# Antibody Fv design against UPF0102 protein DXC23_02185

The target is DXC23_02185, a UPF0102 protein from Eubacteriales. The site combines a largely hydrophobic helix face, the loop and strand that follow it, and the C-terminal tail.

Target sequence: MKLFTTKQTGDIGEKYTERYLRKNGYKILERNYRRKCGEIDIIAQKGEYIIFTEVKTRAENFWARPYEAVDRRKIARIMKTAAMYIAEKHLDAYFRFDVSEVFTDTQSGKVVDINYIENAFEGDSYESI

Starting Fv: VH: QVHLVQSGAEVKEPGSSVTVSCKASGGSFSFDFFSWVRQAPGQGLEWMGGILLFAGVTTSAQRFQGRVTFTADESTTTVYMDLSSLRSDDTAVYYCARAPNYFLRLFLGKLSGYFDSWGQGTLVTVSS VL: EIVMTQSPATLSLSSGERATLSCRASRSIRKGLAWYQQKPGQAPRLLIYDTSKLATGFSARFAGSGSGTEFTLTISSLQSEDSAIYYCQQYRQVFYLTFGQGTKVEIK

The predicted pose of the binder on its target:
């Protein structure tokens, strides 16, 4: 069994998410936007929304679990980085935080499924940040 | 029930600098957007810029870029405005103001930036 | 930069009259508008937010309306304590805010 590197698997997941977003009417604004406080994998626009998407690439296997919330510290870093982007670009839009779960075959590295979750950070568990 | 208490009045020479402090009590501090708004005698309100400590974001109106710096001290819940290269037309009352729950509102996709709490104002006089 | 323009500069009315204050944005701010009341020697006080929501401590005599670029503050029955300067402020641009120049309301 050959395993792709974390970087190769992440790159494939991001490329597939970009294709998914474009196919669904999103315009890609940024890729791998980085600041000291964190990074955002994809920044996209659809209508009046600017969307900050975290890409999670997971191997498809029998131990795959139901969707797990993004770690609170990771959420905080994403939100800090988004605020910096908003300020730098002088944005006057609505904002949304999404998660793209990309499932790959561990041997081929081929993408076998995507689960795109809009408003992934909504809910009571995230209000304490 | 957030209270903002500012430092006292100052008289300054042209070319010098001033620091105005604003201590916040109540609120979430790090997640609030603290702004500075000035008002020259007989004039309207002018937004200067602000700070969101949690995200490390500082912003300023273009006319003050290069002259103004905003900082915060979370341990004392105090925000600071530093204005340099003072001119006589910088004579004004300087207010600190707070937009509450700024970070949460971004999370909910809502606009925020209305100021529900204001300091008492600090008169800075720049002699001519 | 979003420029906010208020009119009239001064509004002189008798007690009990209806006051109408206008605020125009140089481009669409949708509903990202607040109104403030400022009395002499005092800090501004939040009056209206999100265009039409009344802040705590103000009478329902104050009403805000509008959207896009045109906004109105109405005082349905002017009282002596309403004599003040009123400012509009946009927050459509999340980190770059601007105020109108103000409308002074006076009681004759």
């Amino acid at each position: 069994m050959k395993l792709f590197t974390t970087k190769q698997t992440g790159d494939i997941g991001e490329k597939y998410t970009e294709r998914y977003l474009r196919k669904n009417g999103y315009k890609i604004l940024e890729r791998n936007y980085r600041r000291k406080c964190g990074e955002i994998d994809i920044i996209a626009q659809k209508g009046e929304y600017i969307i900050f998407t975290e890409v999670k690439t997971r191997a498809e296997n029998f131990w795959a679990r139901p969707y797990e919330a993004v770690d609170r510290r990771k959420i905080a870093r994403i939100m800090k980085t988004a605020a910096m982007y908003i300020a730098e670009k002088h944005l006057d839009a609505y904002f949304r935080f999404d998660v793209s779960e990309v499932f790959t075959d561990t041997q081929s590295g081929k993408v076998v499924d995507i689960n795109y979750i809009e408003n992934a950070f909504e809910g009571d568990s995230y209000e304490s940040i | 029930q957030v209270h903002l208490v500012q430092s006292g009045a100052e008289v300054k020479e042209p070319g010098s600098s001033v620091t105005v402090s604003c201590k916040a009590s109540g609120g979430s501090f790090s997640f609030d957007f603290f702004s500075w708004v000035r008002q020259a005698p007989g004039q309207g309100l002018e937004w200067m810029g602000g700070i969101l400590l949690f995200a490390g974001v500082t912003t300023s109106a273009q006319r003050f870029q290069g002259r103004v710096t905003f900082t915060a001290d979370e341990s004392t819940t105090t925000v600071y405005m530093d204005l340099s290269s003072l001119r006589s037309d910088d004579t004004a009352v300087y207010y600190c103001a707070r937009a509450p729950n700024y970070f949460l509102r971004l999370f909910l996709g809502k606009l925020s930036g209305y100021f529900d709490s204001w300091g008492q104002g600090t008169l800075v006089t720049v002699s001519s | 930069e979003i420029v906010m323009t208020q009119s009239p500069a001064t509004l002189s009315l008798s007690s009990g009259e209806r006051a109408t204050l206008s605020c125009r944005a140089s481009r669409s701010i949708r509903k990202g508008l607040a109104w403030y009341q400022q009395k002499p020697g005092q800090a501004p006080r939040l009056l209206i937010y999100d265009t039409s929501k009344l802040a705590t401590g103000f009478s329902a005599r104050f009403a805000g309306s509008g959207s896009g670029t045109e906004f109105t503050l109405t005082i349905s029955s002017l009282q002596s304590e309403d004599s003040a300067i009123y400012y509009c402020q946009q927050y459509r641009q999340v980190f770059y805010l601007t105020f109108g120049q103000g409308t002074k309301v006076e009681i004759k």

Residues are numbered sequentially along each chain, not by an antibody scheme. All structures here are modeled, so every effect on binding is a prediction rather than a measurement.

Each variant is built on and compared with the reference, the best design so far.

## Heavy-chain V57I

Heavy-chain V57I is disfavored by the calculation. In CDR-H2, the valine rests against A83 and M84 of the target helix. Isoleucine adds only a methylene, which may crowd a close fit, but the variant has no reliable pose to confirm this.

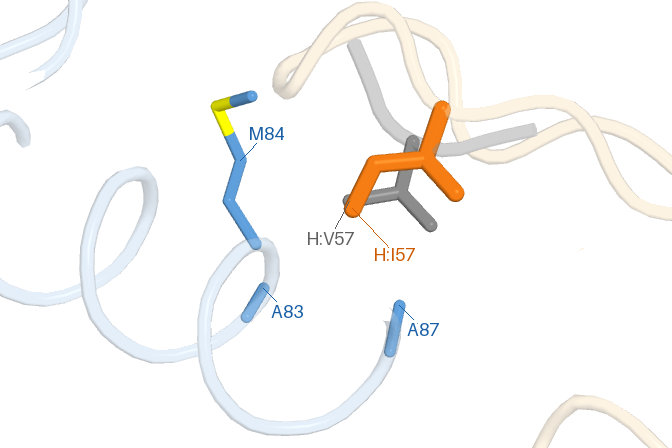
Heavy-chain V57I near target A83, M84 and A87, with the old side chain gray, the new one orange and target residues blue. The close-ups each come from a single predicted structure, whose polar contacts are dashed; the discussion ignores those that don't recur across predictions.

## Heavy-chain L108I

With heavy-chain L108I, predicted binding is much stronger. The CDR-H3 leucine has no consistent target contact, and isoleucine only grazes target Y126. Its neighbors gain more: heavy-chain F103, L106 and F107 now meet target K80, I86 and A83, respectively. Branching closer to the backbone may help shape the loop against the helix. This variant becomes the reference.

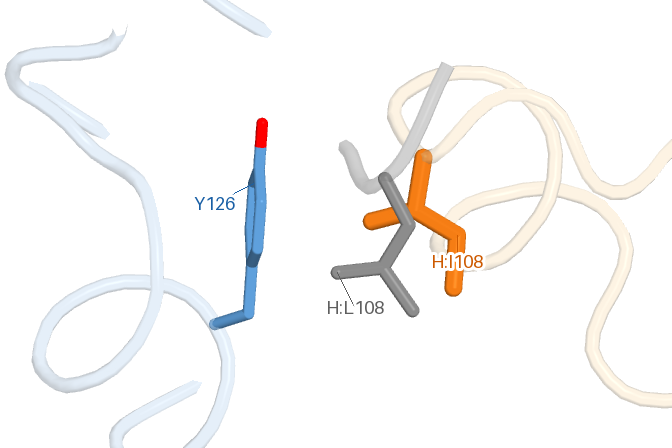
Heavy-chain L108I beside target Y126.

## Light-chain Q93L+V94W

Light-chain Q93L+V94W is expected to be a much weaker binder. In CDR-L3, Q93 skims target H90, L91 and D92, while V94 lies against target I86 and F95 and shares a backbone hydrogen bond with L91. The variant cannot be placed with confidence. Tryptophan may be too bulky here, though its effect cannot be separated from the loss of glutamine.

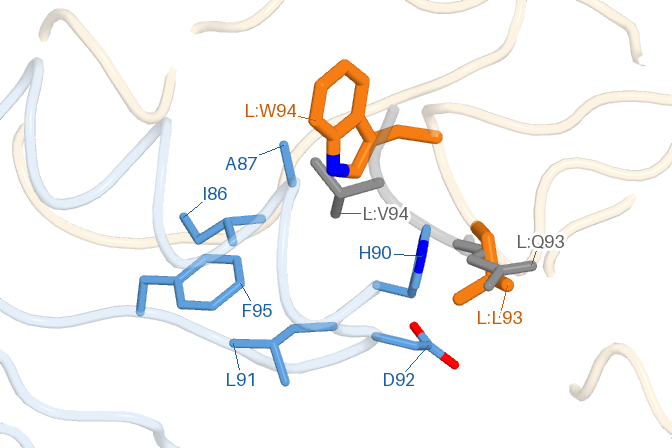
Light-chain Q93L+V94W with target I86, H90, L91, D92 and F95.

## Heavy-chain L104V + light-chain F95L

The calculation strongly disfavors heavy-chain L104V + light-chain F95L. Heavy-chain residue 104 trades glancing contact with target Y126 and I129 for packing against E127. Light-chain F95 spans target A83, I86 and A87, whereas leucine keeps only A87, and heavy-chain F103 also loses target K80. Reduced coverage of the helix is a plausible cause, but either substitution could contribute.

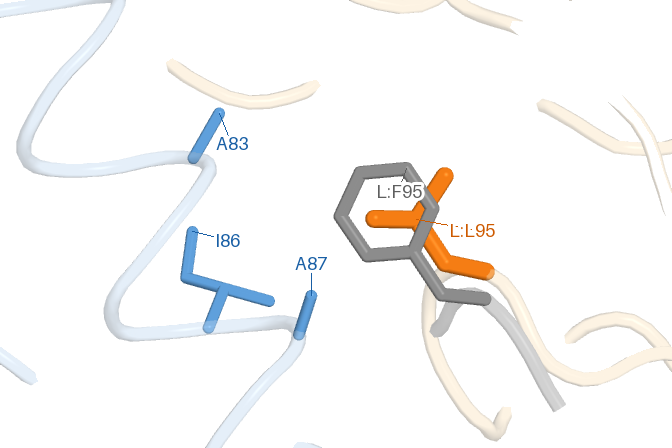
Light-chain F95L with target A83, I86 and A87.

## Heavy-chain F103D+L106R

Heavy-chain F103D+L106R gives weaker predicted binding. In the reference, F103 covers target M79 and K80, and L106 meets target I86 and F95. Neither charged replacement holds a contact, as might be expected on a mostly nonpolar surface. The pose shifts: heavy-chain F54 and L104 reach target M79, but heavy-chain F107 leaves target A82, A83 and I86.

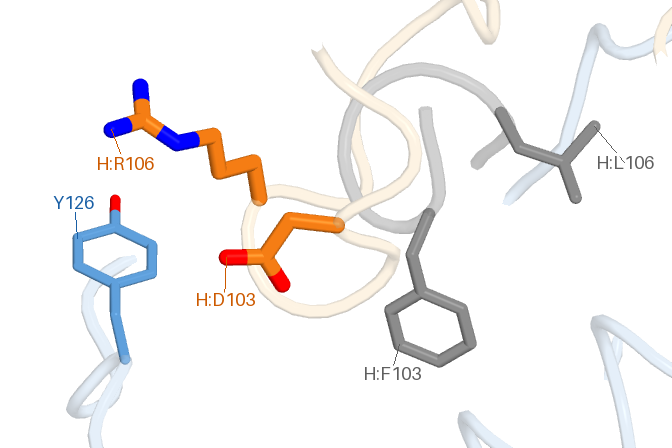
Heavy-chain F103D+L106R near target Y126, with the old binder overlaid on the new pose.

## Heavy-chain L104F

Heavy-chain L104F is expected to be a weaker binder. Where leucine brushes target Y126 and I129, the larger ring reaches M79 in a shifted pose. New contacts include a backbone hydrogen bond between heavy-chain G109 and target F95. However, heavy-chain F103 loses target K80 and heavy-chain F107 loses target A82 and A83, and this helix packing appears to be worth more than the gains.

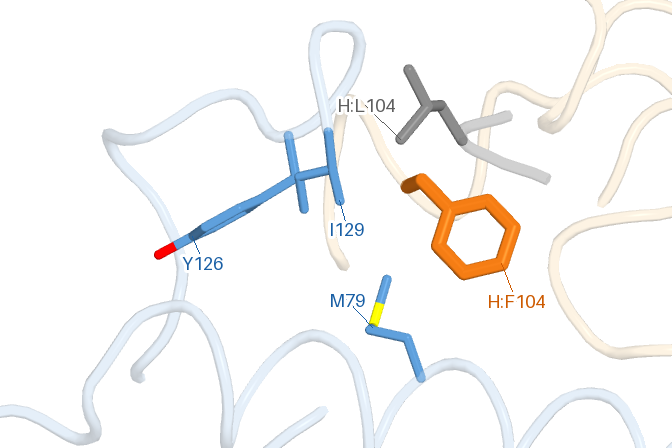
Heavy-chain L104F with target M79, Y126 and I129.

## Heavy-chain A55W

For heavy-chain A55W, predicted binding is much weaker. The CDR-H2 alanine sits just within reach of target K80, A83 and M84. No dependable pose emerges with tryptophan, possibly because an indole ring has too little room so near the helix.

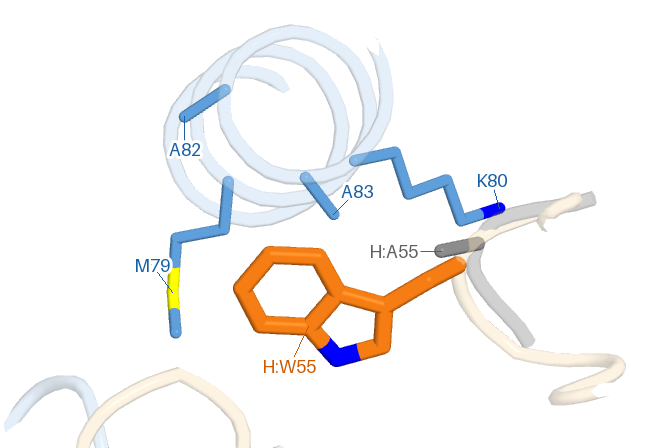
Heavy-chain A55W overlaid on the earlier design's pose, with target M79, K80, A82 and A83.

## Heavy-chain V57F + light-chain F95N

Heavy-chain V57F + light-chain F95N is strongly disfavored by the calculation. Both original residues lie on the target helix, the valine at A83 and M84 and the phenylalanine at A83, I86 and A87. The variant's placement is uncertain. Crowding at the first position, lost hydrophobic surface at the second, or both could be responsible.

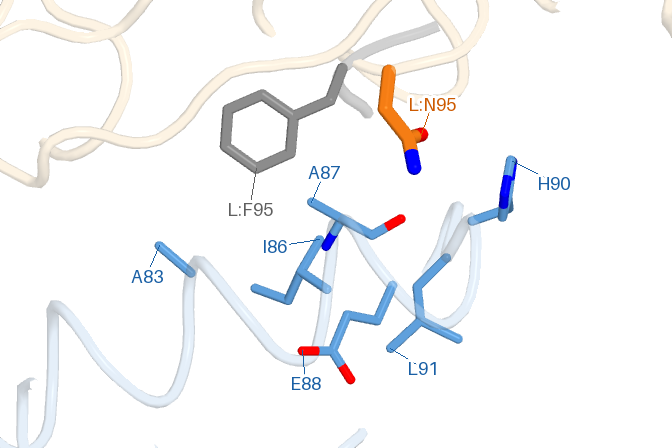
Light-chain F95N overlaid on the earlier design's pose, near target A83, I86 and A87.

## Heavy-chain F54H + light-chain R27N

Combining heavy-chain F54H + light-chain R27N makes predicted binding much weaker. Histidine keeps the phenylalanine's contact with target K80, though with a smaller, more polar ring. Asparagine gives up the CDR-L1 arginine's salt bridge to target D92 and finds no replacement. That is the clearest loss, but neither substitution is tested alone.

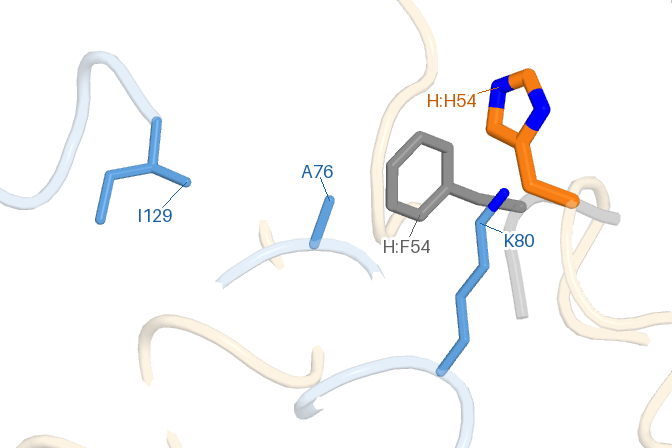
Heavy-chain F54H with target A76, K80 and I129.

## Heavy-chain F31W

The calculation strongly disfavors heavy-chain F31W. The CDR-H1 phenylalanine rests on target I129, whereas tryptophan meets M79. Despite gains that include a salt bridge from light-chain R92 to target D92, heavy-chain F103, L106 and F107 lose target K80, I86 and A82, respectively. The larger ring may compete with CDR-H3 for space on the helix.

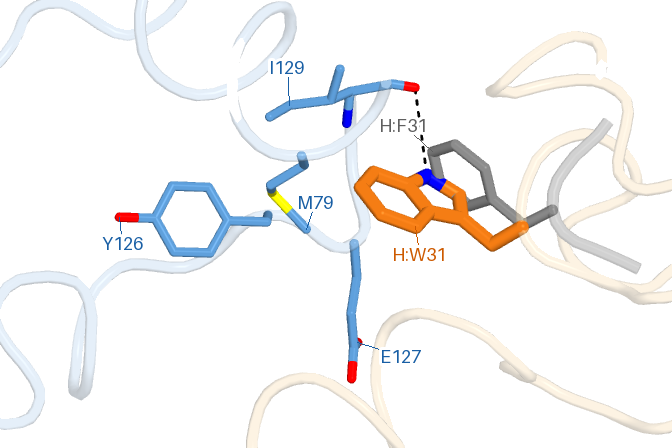
Heavy-chain F31W with target M79, Y126, E127 and I129.

## Heavy-chain F31K

Heavy-chain F31K is expected to be a stronger binder. Packing against target I129 gives way to a hydrogen bond with its backbone, suggesting that a flexible polar donor suits the end of the target chain. Heavy-chain A55 also settles against target K80, while light-chain V94 loses its backbone hydrogen bond to target L91. The substitution joins L108I in the reference.

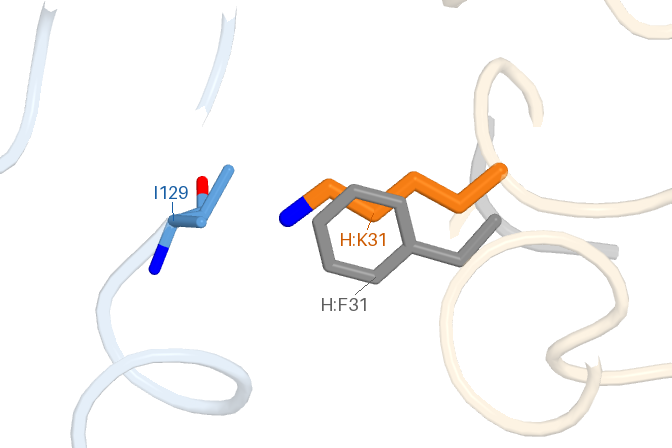
Heavy-chain F31K beside target I129.

## Heavy-chain K110F + light-chain V94A

Heavy-chain K110F + light-chain V94A is favored by the calculation. Heavy-chain residue 110 has no stable target contact before or after. Light-chain V94 packs against target I86, while alanine only brushes I86 and L91. Light-chain Q93 gains a hydrogen bond to the target H90 backbone, and heavy-chain L106 loses target F95. These contacts do not clearly explain the gain or assign it to either substitution. Both are carried into the reference.

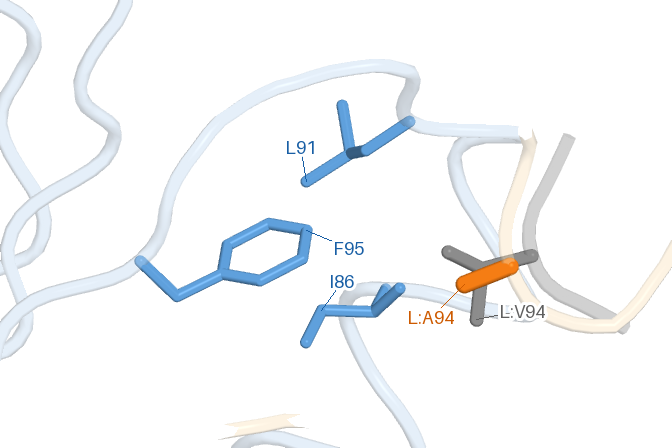
Light-chain V94A with target I86, L91 and F95.

## Heavy-chain G109F

Heavy-chain G109F leaves predicted binding essentially unchanged. Neither glycine nor phenylalanine engages the target consistently, which may be why the ring is tolerated. Heavy-chain L104 picks up target I129 without a net benefit, and the reference keeps glycine.

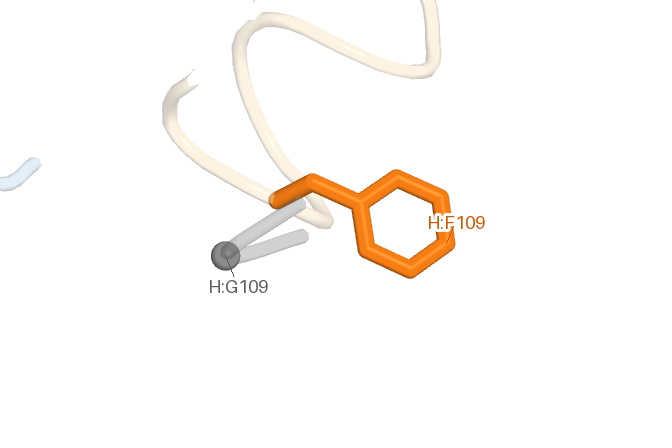
Heavy-chain G109F, with no target residue close enough to draw.

## Heavy-chain N101P+F103Y

Heavy-chain N101P+F103Y is expected to be a far weaker binder. N101 has no regular partner on the target, while F103 covers target M79 and K80. The variant lacks a trustworthy pose. Proline could distort CDR-H3, or the tyrosine hydroxyl could disturb its packing, and this pair cannot distinguish the two.

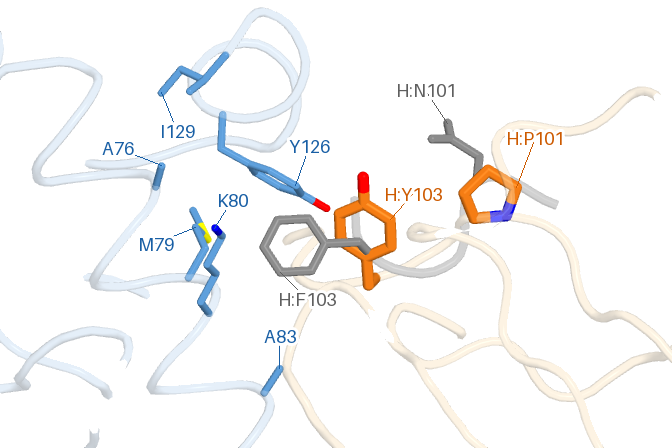
Heavy-chain N101P+F103Y near target M79, K80 and A83.

## Heavy-chain L106G

With heavy-chain L106G, predicted binding is far weaker. Leucine lies against target A83 and I86, and glycine has no side chain to fill that space. The pose shifts, with heavy-chain K31 and F54 losing target I129 and heavy-chain F103 losing target K80. New light-chain polar contacts with target E48 and L91 do not compensate, suggesting that the leucine anchors the heavy chain.

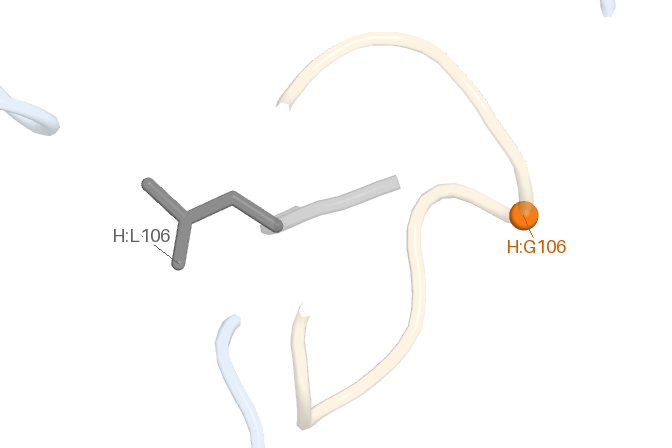
Heavy-chain L106G, with the old binder overlaid on the new pose and no target residue close enough to draw.

## Heavy-chain F103Y

Heavy-chain F103Y on its own is strongly disfavored by the calculation. Tyrosine fails to keep the contacts with target M79 and K80, although light-chain A94 gains a backbone hydrogen bond to target L91. The added hydroxyl is thus enough for a large penalty without N101P, perhaps because a polar group is costly to bury here.

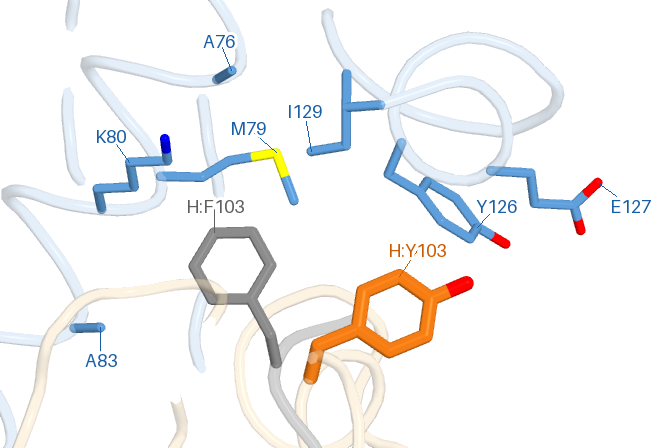
Heavy-chain F103Y near target M79, K80, Y126 and I129.

## Resulting design

The best design carries heavy-chain F31K+L108I+K110F and light-chain V94A. It is expected to be a much stronger binder than the starting Fv, and its interface is modeled with confidence.

Final Fv: VH: QVHLVQSGAEVKEPGSSVTVSCKASGGSFSKDFFSWVRQAPGQGLEWMGGILLFAGVTTSAQRFQGRVTFTADESTTTVYMDLSSLRSDDTAVYYCARAPNYFLRLFIGFLSGYFDSWGQGTLVTVSS VL: EIVMTQSPATLSLSSGERATLSCRASRSIRKGLAWYQQKPGQAPRLLIYDTSKLATGFSARFAGSGSGTEFTLTISSLQSEDSAIYYCQQYRQAFYLTFGQGTKVEIK

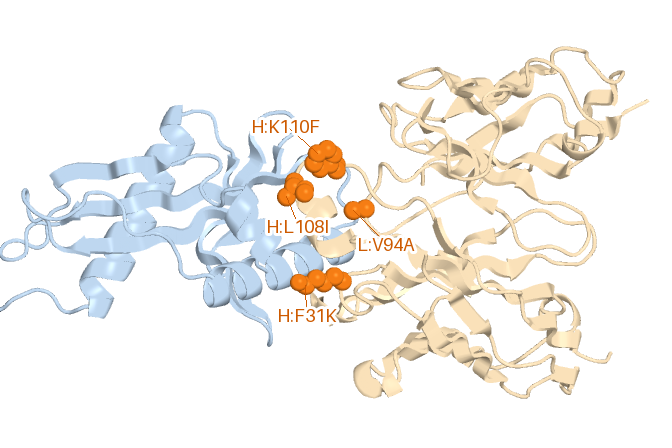
The final complex, with the target pale blue, the binder pale orange and side chains that differ from the start as orange spheres.

## What the predictions favor

The predictions favor close hydrophobic coverage of the target helix from M79 to A87. Heavy-chain F103, L106 and F107 and light-chain F95 supply it with nonpolar rings and a leucine, flanked by heavy-chain F54 and the small A55 and V57. Isoleucine at heavy-chain 108 meets target Y126 and appears to support this packing.

Polar contacts line the rim. Lysine is preferred to either aromatic at heavy-chain 31, where it hydrogen-bonds to the target I129 backbone. Light-chain R27 and R30 pair with target D92 and E48, and light-chain Q93 and Y96 hydrogen-bond to the target backbone, though none of these light-chain residues is tested alone. Heavy-chain F110 and light-chain A94 are supported only as a pair.

The calculations argue against polar groups at heavy-chain 103, removing the side chain at heavy-chain 106, and extra bulk at heavy-chain 31, 55, 57 or 104. In these variants, new contacts elsewhere do not make up for lost CDR-H3 packing on the helix.